# Nanobody design against a DUF86 domain-containing protein

This site on a DUF86 domain-containing protein from Gammaproteobacteria posed a problem of mixed chemistry. Its helices and adjoining loop placed leucine, valine and isoleucine beside charged and polar residues, so a binder had to cover nonpolar surface without leaving buried polar groups unpaired. Every structure and every shift in binding described here came from computation, and none was checked by experiment.

Target sequence: MPDSYYLSAIRLNAKTYQSELNELHDILAQRNLSTFEYRAAERALQVSIETAIGVAKHWAKSLSGMSPSEAYQAFEVISQHQHLNLEQLTNWRKVIGLRNALVHDYLNIDPNIVRSIIAQNYYQQIFDFITQGTRALESV

Starting nanobody: QLQLVESGGGLVQAGGSMRLSCAASRNIDKMYVGWHRQAPGKQRELVAKIFIGFPYYADSVKGRFTISRDNTKNTVYLQMNSLKVEDTAVYYCAAKPIYRSSDYWGQGTQVTVSS

Here is the predicted structure of the unmutated complex.
């Protein structure tokens, strides 16, 4: 069971990265990102997804009694307990794939894909989940 | 050794719709897959690409074209709506595995938009 200091730190860090990605979204509405802005985007996405995976593993453990070793399995457990619908679960498979690409292809990930994720607000589902999961863990 | 086979091209009137398909000979889950086009006398240009379900579109086709993927069929689609004469080109399917510097290419399919 994560303690209240852990949950508070998660929420604070998530708010910071969400604010940063929202700012980058607004910039992309007017101009392209600078090199530094682009790297900030990659890091904010990576860290936010990793945060969501951590939350998912704690939440799945609270629901099933066992912490899943695989990221996707955590979201499957949460979906089996009806906290995610099938579309949301399918989207999390895509988001985990993005995290894997950001980690393994740091030299070659296509910047147009990353910019599209930010410009289209595709990252917001990450923070919606973190909010949902930390609230659920708080109520345990 | 990846083979890409395009289908669905042909003649269409301006304002019409057409759907292109690209069937891959093996799993394309960890690849950038997309469509390029080349009009007569022009350089080949990127139209759309998709990576693990996240799409990108060239400005000239945003809002009119939609790229999608069916992983169970190893197939990528390009739905083209509100077609313009300027969309006339040979359309090529391309796939690039994440660890390669060069693309695998299909043979292309002609799309001709008449006014």
């Amino acid at each position: 069971m994560p303690d209240s200091y852990y949950l508070s730190a998660i929420r604070l860090n998530a708010k910071t990265y969400q604010s940063e990605l929202n700012e980058l979204h607004d910039i992309l509405a007017q101009r392209n990102l600078s090199t530094f802005e682009y790297r900030a985007a990659e890091r904010a996405l990576q860290v936010s997804i990793e945060t969501a995976i951590g939350v998912a593993k704690h939440w799945a453990k609270s629901l099933s009694g066992m912490s899943p070793s695989e990221a996707y399995q955590a979201f499957e457990v949460i979906s089996q307990h009806q906290h995610l619908n099938l579309e949301q679960l399918t989207n999390w498979r895509k988001v985990i794939g993005l995290r894997n690409a950001l980690v393994h292809d740091y030299l070659n990930i296509d910047p147009n894909i990353v910019r599209s994720i930010i410009a289209q607000n595709y990252y917001q589902q990450i923070f919606d989940f973190i909010t949902q999961g930390t609230r659920a863990l708080e109520s345990v | 050794q990846l083979q890409l086979v395009e289908s669905g091209g042909g003649l269409v009137q301006a304002g019409g719709s057409m759907r292109l398909s690209c069937a891959a000979s093996r799993n394309i889950d960890k690849m950038y897959v997309g469509w390029h086009r080349q009009a007569p006398g022009k350089q080949r240009e990127l139209v759309a690409k998709i990576f693990i379900g996240f799409p990108y579109y060239a400005d000239s086709v945003k809002g009119r074209f939609t790229i999608s993927r069916d992983n169970t069929k190893n197939t990528v689609y390009l739905q083209m709506n509100s077609l313009k004469v300027e969309d006339t080109a040979v359309y090529y399917c391309a796939a690039k595995p994440i660890y390669r510097s060069s693309d695998y290419w299909g043979q292309g399919t002609q799309v001709t938009v008449s006014s």

Numbering is sequential along each chain and follows no antibody scheme. Initially, the nanobody's CDR2, from Lys49 to Tyr56, supplied most of the interface, joined by Tyr32 in CDR1 and Ile98 in CDR3. All edits were made to the parent sequence, the best nanobody so far, and were carried forward only where stated.

Round 1. Phenylalanine in place of Tyr32, aspartate in place of Ile52 and threonine in place of Tyr56 ranked far lower than the parent sequence. Tyr32 had hydrogen-bonded to the backbone of target Asp110, Ile52 had rested on target Gly97 and Leu98, and Tyr56 on target Asn112. The variant could not be placed reliably. A lost hydroxyl, a charge on nonpolar surface or a missing ring could each have contributed.

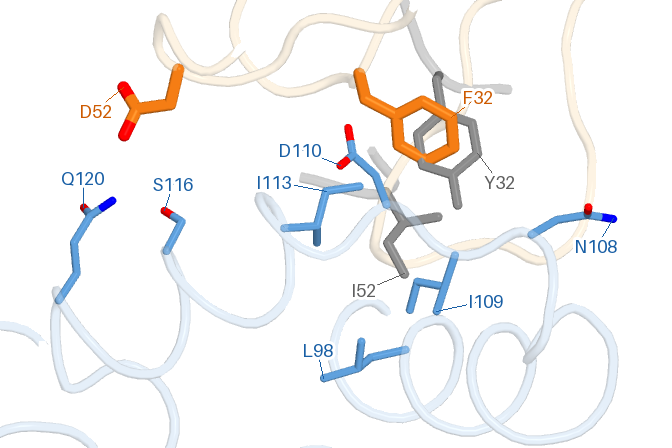
Phenylalanine in place of Tyr32 and aspartate in place of Ile52 near target Leu98 and Asp110, with old side chains gray, new ones orange and target residues blue. These views use one predicted model apiece and draw its polar contacts as dashes; the text goes by what most predictions agree on, which may be fewer bonds.

Round 2. With tryptophan in place of Phe54 and glutamine in place of Tyr99, computed binding stayed about level. Tryptophan kept the phenylalanine's contacts with target Lys94, Val95, Leu98 and Ile117, reached target Tyr122 and hydrogen-bonded to the Lys94 backbone. In CDR3, glutamine grazed target Asp105, whereas Tyr99 had lacked a steady partner. The added contacts brought no net gain.

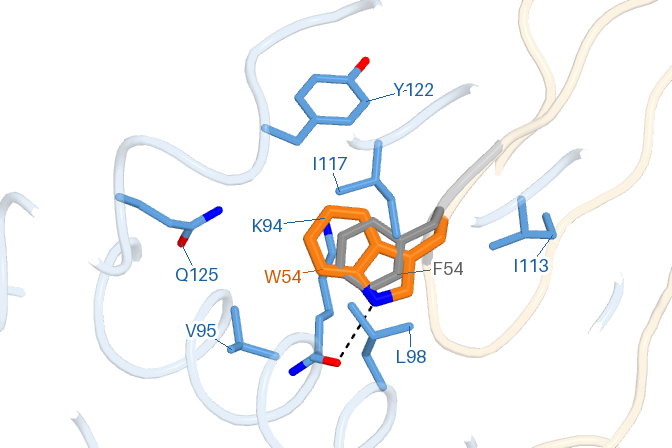
Tryptophan in place of Phe54, among target Lys94, Val95, Leu98, Ile117 and Tyr122.

Round 3. Threonine in place of Lys49 scored below the parent sequence. The lysine had formed a salt bridge with target Asp110 and lain against target Ile113. Short, neutral threonine could not supply that charge pair, which may explain why no dependable binding mode emerged.

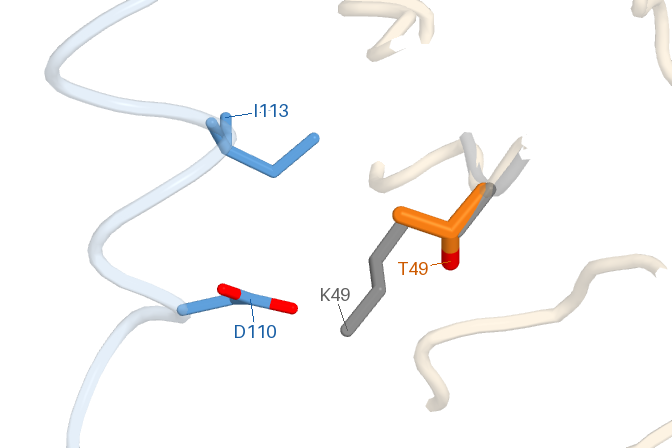
Threonine in place of Lys49, beside target Asp110 and Ile113.

Round 4. Glycine in place of Ile52 and arginine in place of Ile98 sent computed binding far down. The isoleucines had touched target Gly97 and Leu98, and target Asp105, respectively. Although arginine could in principle pair with that aspartate, the model found no convincing complex. Lost nonpolar cover at position 52 was a plausible cause, but neither edit was tested alone.

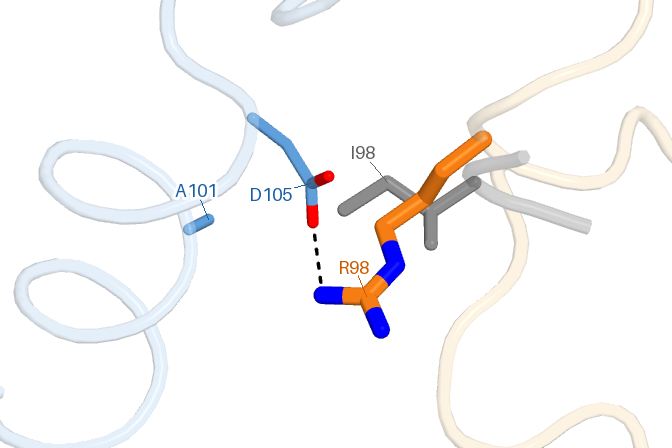
Arginine in place of Ile98, with target Ala101 and Asp105.

Round 5. Proline in place of Tyr56 ranked far lower. The tyrosine had leaned on target Asn112, and after the edit the nanobody's placement became uncertain. Proline removed both the aromatic ring and a backbone NH while restricting the chain, so it may have distorted this end of CDR2.

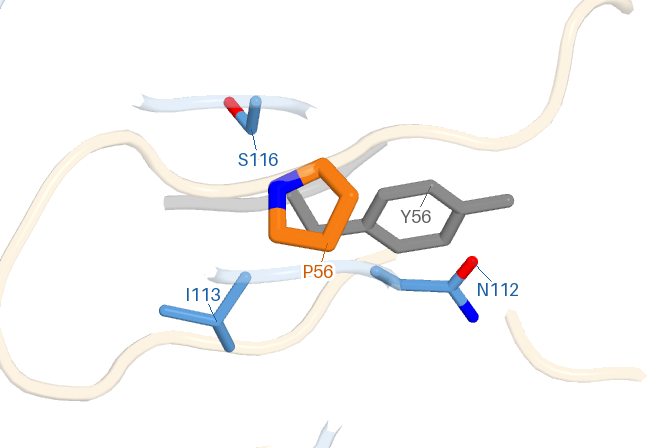
Proline in place of Tyr56, laid onto the parent's pose near target Asn112, Ile113 and Ser116.

Round 6. Leucine in place of Ile52 ranked higher and entered the parent sequence. Isoleucine had met target Gly97 and Leu98, while leucine kept only Gly97, so the contacts did not explain the gain. Moving the side chain's branch away from the backbone may have eased the fit against the helix.

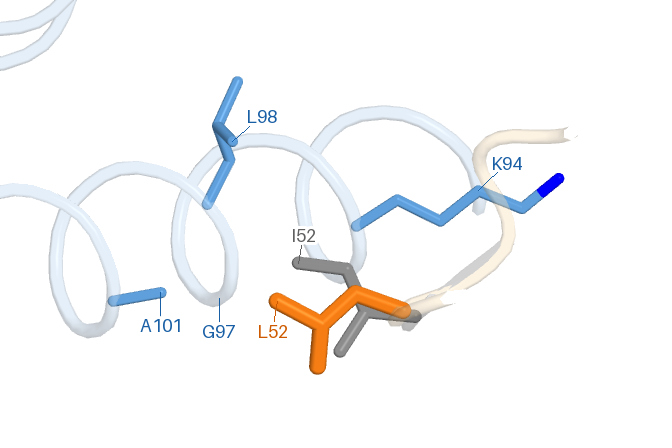
Leucine in place of Ile52, facing target Lys94, Gly97, Leu98 and Ala101.

Round 7. Histidine in place of Gly53, together with glycine in place of Tyr56, scored far below the parent sequence. Gly53 had only brushed target Lys94, and Tyr56 had covered target Asn112. No reliable arrangement remained, perhaps because histidine crowded the CDR2 turn or the new glycine loosened the backbone.

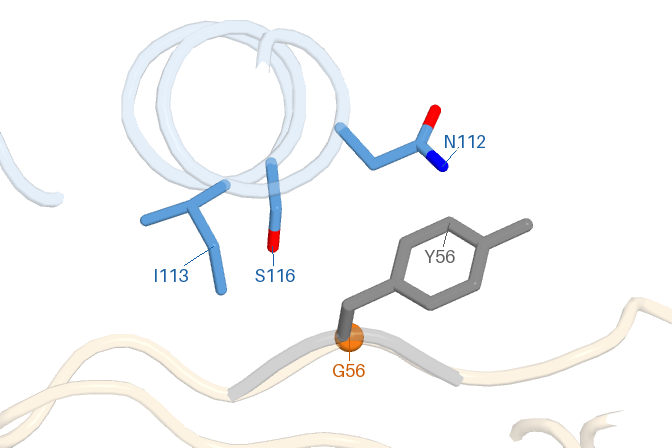
Glycine in place of Tyr56, laid onto the parent's pose beside target Asn112, Ile113 and Ser116.

Round 8. With glutamine in place of Lys49 and leucine in place of Tyr56, computed binding went down sharply. The edits removed the charge paired with target Asp110 and the flat ring against target Asn112. The resulting complex was too uncertain to show what either replacement did.

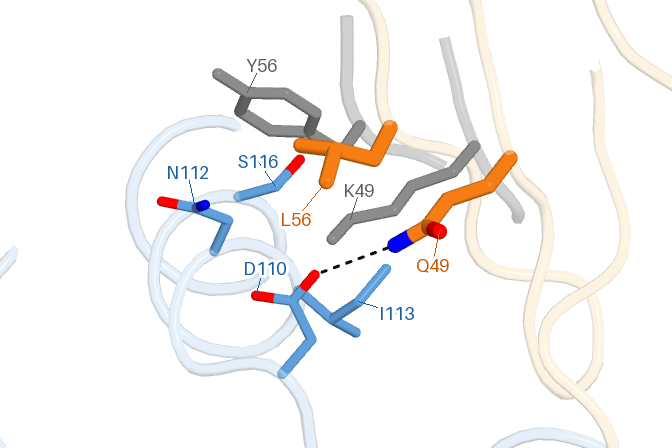
Glutamine in place of Lys49 and leucine in place of Tyr56, near target Asp110 and Asn112.

Round 9. Threonine in place of Lys49, now alongside Leu52, ranked lower. The salt bridge gave way to glancing contact with target Asp110 and Ile113. Binder Tyr32 picked up target Ile109, but that apparently did not compensate.

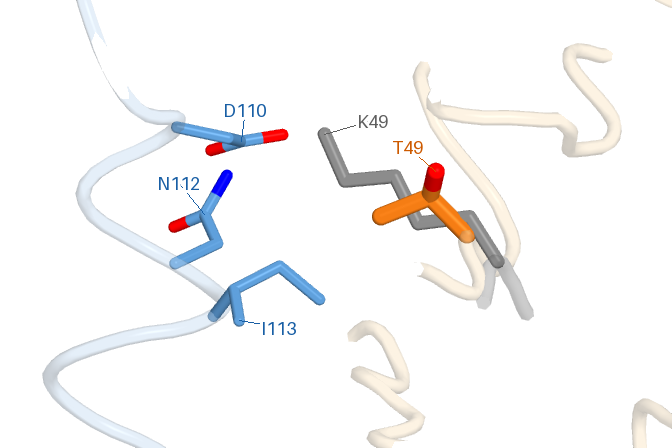
Threonine in place of Lys49, with target Asp110, Asn112 and Ile113.

Round 10. Isoleucine in place of Tyr32 and leucine in place of Pro55 scored far below the parent sequence. Tyr32 had bonded to the backbone of target Asp110 and touched target Ile113. Pro55 had rested on target Tyr122 while its backbone hydrogen-bonded to target Ser116. The variant had no trustworthy placement, possibly because isoleucine lacked the hydroxyl or leucine relaxed a turn that proline had held.

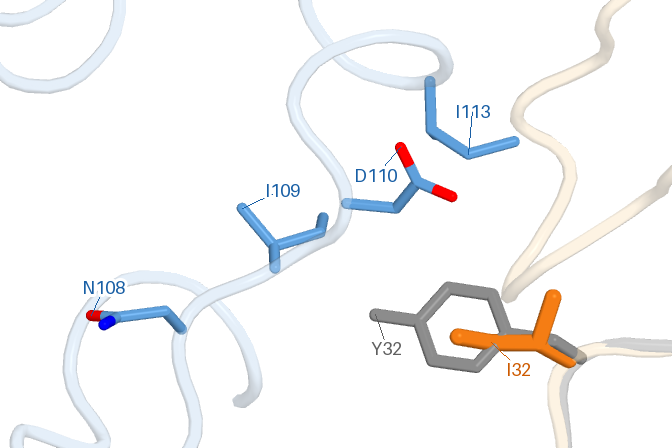
Isoleucine in place of Tyr32, laid onto the parent's pose near target Ile109, Asp110 and Ile113.

Round 11. Phenylalanine in place of Lys49 and tryptophan in place of Phe51 ranked far lower. Lys49 had paired with target Asp110, and Phe51 had sat against target Ala101, Ile109 and Ile113. The model settled on no clear complex. Besides the lost charge, the bulkier rings may have overfilled this patch.

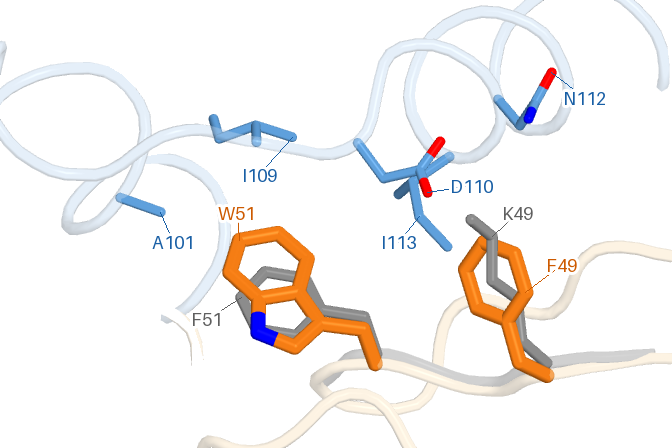
Phenylalanine in place of Lys49 and tryptophan in place of Phe51, among target Ala101, Ile109, Asp110 and Ile113.

Round 12. Tyrosine in place of Met31 left the ranking essentially unchanged, and the parent sequence stood. Neither side chain at this CDR1 position held a lasting contact with the target, which probably explained the tolerance.

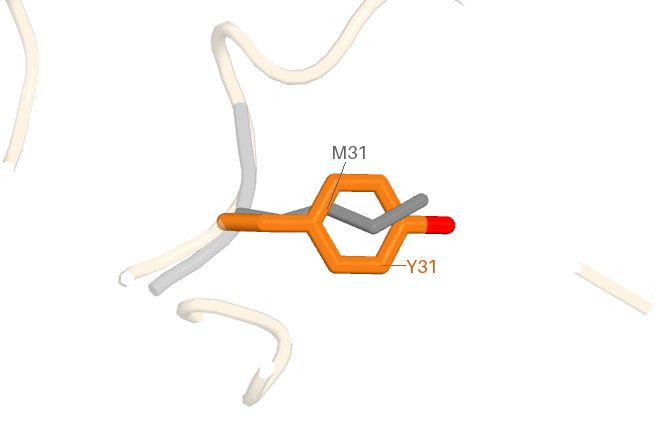
Tyrosine in place of Met31, with no target residue near enough to draw.

Round 13. With asparagine in place of Lys30 and glycine in place of Ile98, computed binding went up, and both edits were kept. Position 30 in CDR1 had no steady partner before or after. Glycine gave up the isoleucine's contact, by then with target Leu107, but neighboring binder Tyr99 settled onto target Ile109, Asp110 and Pro111. A more flexible CDR3 may have let that ring reach the surface, although neither edit was isolated.

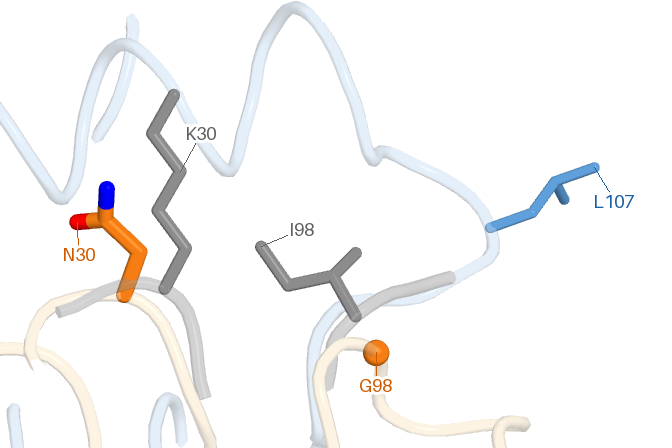
Asparagine in place of Lys30 and glycine in place of Ile98, with target Leu107.

Round 14. Phenylalanine in place of Leu52 and alanine in place of Tyr56 scored below the parent sequence. The positions kept their respective target partners, Gly97 and Asn112, so the contacts gave no clear reason. Phenylalanine may have been too bulky, or alanine too small.

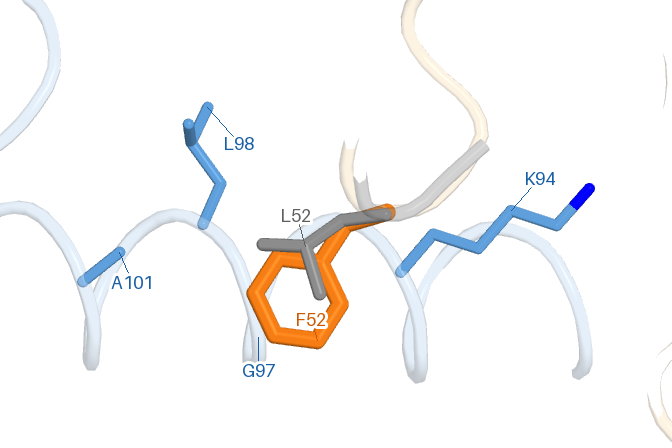
Phenylalanine in place of Leu52, facing target Gly97, Leu98 and Ala101.

Round 15. Tyrosine in place of Lys49, tyrosine in place of Phe51 and phenylalanine in place of Tyr99 ranked lower. Tyr49 exchanged the salt bridge to target Asp110 for a hydrogen bond and lay against target Ile113, which binder Phe54 also reached. Tyr51 kept target Ala101 and Ile113 and added Ile109. Phe99 retained target Asp110 and Pro111 but lost Asn108 and Ile109. The missing charge, a hydroxyl on nonpolar surface or reduced loop coverage could have outweighed the additions.

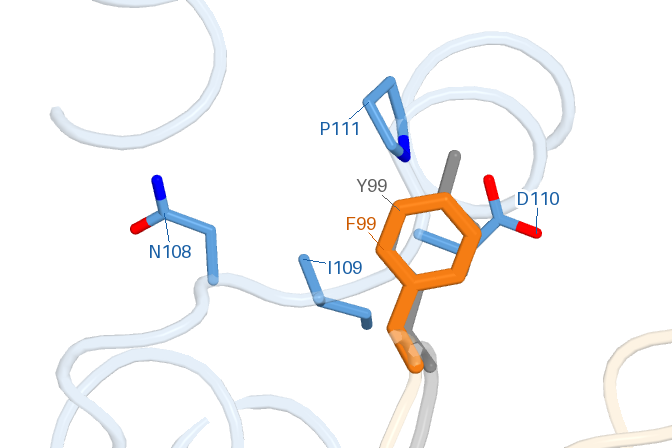
Phenylalanine in place of Tyr99, along target Asn108, Ile109, Asp110 and Pro111.

Round 16. Leucine in place of Phe51, isoleucine in place of Leu52 and proline in place of Ser102 drove computed binding far down. Phe51 had covered target Ala101 and Ile113, Leu52 had met target Gly97, and Ser102 in CDR3 had held no steady contact. The new binding geometry was unresolved. Reversing round 6 probably cost something, and the lost ring or a stiffened CDR3 may have added to it.

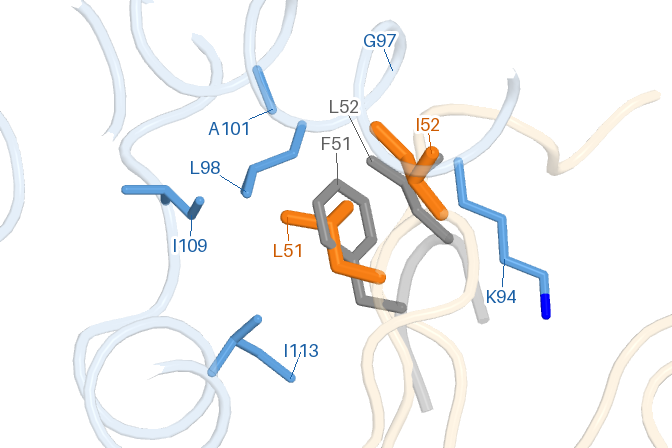
Leucine in place of Phe51 and isoleucine in place of Leu52, near target Gly97, Ala101 and Ile113.

Round 17. Tyrosine in place of Met31, threonine in place of Lys49 and tyrosine in place of Asp103 scored above the parent sequence, and all were carried forward. Thr49 gave up the salt bridge and only skimmed target Asp110 and Ile113. Position 31 in CDR1 and position 103 in CDR3 had no stable target partner before or after, so the contacts left the gain unexplained. Earlier, Thr49 alone had ranked lower and Tyr31 alone had been neutral, which suggested an effect of Tyr103, the combination or the changed background.

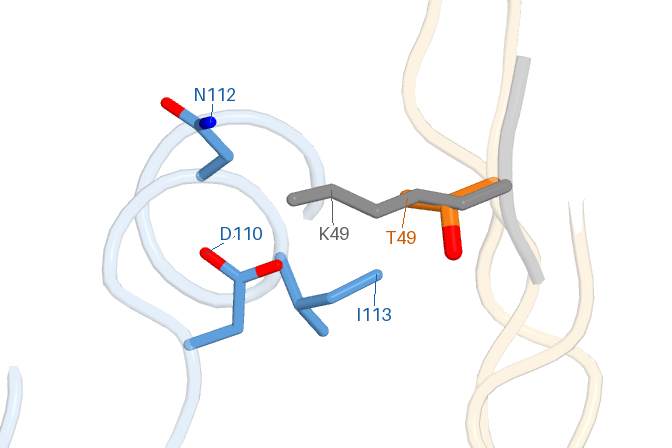
Threonine in place of Lys49, near target Asp110, Asn112 and Ile113.

Round 18. Methionine in place of Phe51 and valine in place of Phe54 ranked far lower. Phe51 had covered target Ala101, Ile109 and Ile113, while Phe54 had spanned target Lys94, Val95, Leu98 and Ile117. No credible docking remained. Flexible methionine and short valine together probably could not match the rings' broad nonpolar faces.

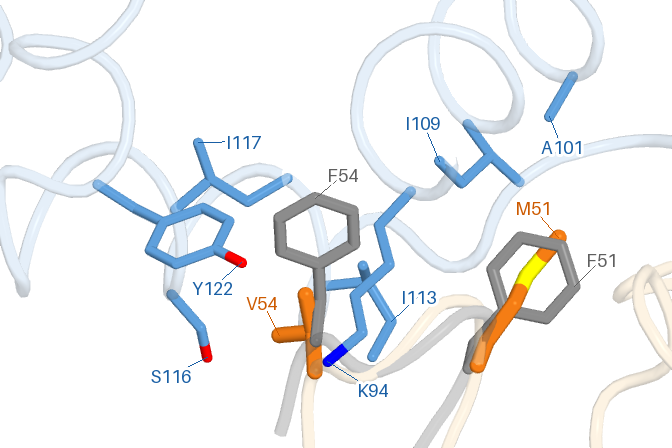
Methionine in place of Phe51 and valine in place of Phe54, among target Lys94, Ala101, Ile113 and Ile117.

The best design came from round 17. It ranked far higher than the start, with moderate confidence in its predicted interface, and carried Asn30, Tyr31, Thr49, Leu52, Gly98 and Tyr103.

Final nanobody: QLQLVESGGGLVQAGGSMRLSCAASRNIDNYYVGWHRQAPGKQRELVATIFLGFPYYADSVKGRFTISRDNTKNTVYLQMNSLKVEDTAVYYCAAKPGYRSSYYWGQGTQVTVSS

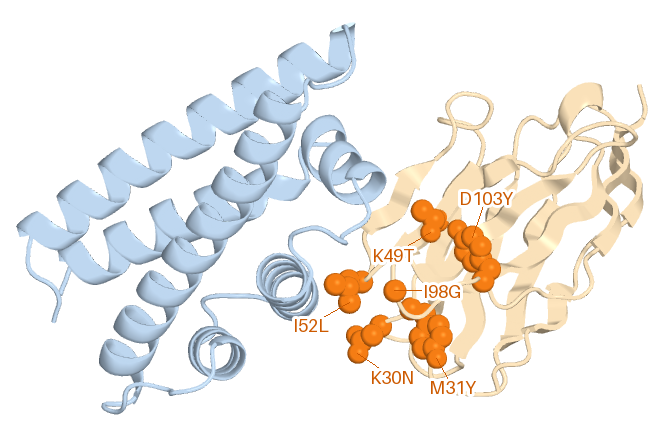
The final complex, with the target pale blue, the binder pale orange and side chains that differ from the start as orange spheres.

The predictions favored aromatic rings at binder positions 51 and 54 over the target's nonpolar helical surface, with leucine at 52 against target Gly97. Phenylalanine served at both ring positions, and tryptophan was tolerated at 54. Around this core, binder Tyr32 bonded to the backbone of target Asp110, Pro55 met target Ser116 and Tyr122, and Tyr56 covered target Asn112. In CDR3, following Gly98, Tyr99 lay along target Asn108 to Pro111, and Arg100 hydrogen-bonded to target Asn108. Lysine at binder position 49 was preferred to threonine in single edits, yet the best design did without its salt bridge.

The clearest thing to avoid was proline at binder position 56. On the weaker evidence of combined edits, the predictions also disfavored other replacements of Tyr56, replacing Tyr32, Phe51, Gly53 or Pro55, shrinking Phe54, and putting aspartate, glycine or phenylalanine at 52. Overall, they favored an aromatic, nonpolar CDR2 core bordered by tyrosines on the site's polar edge.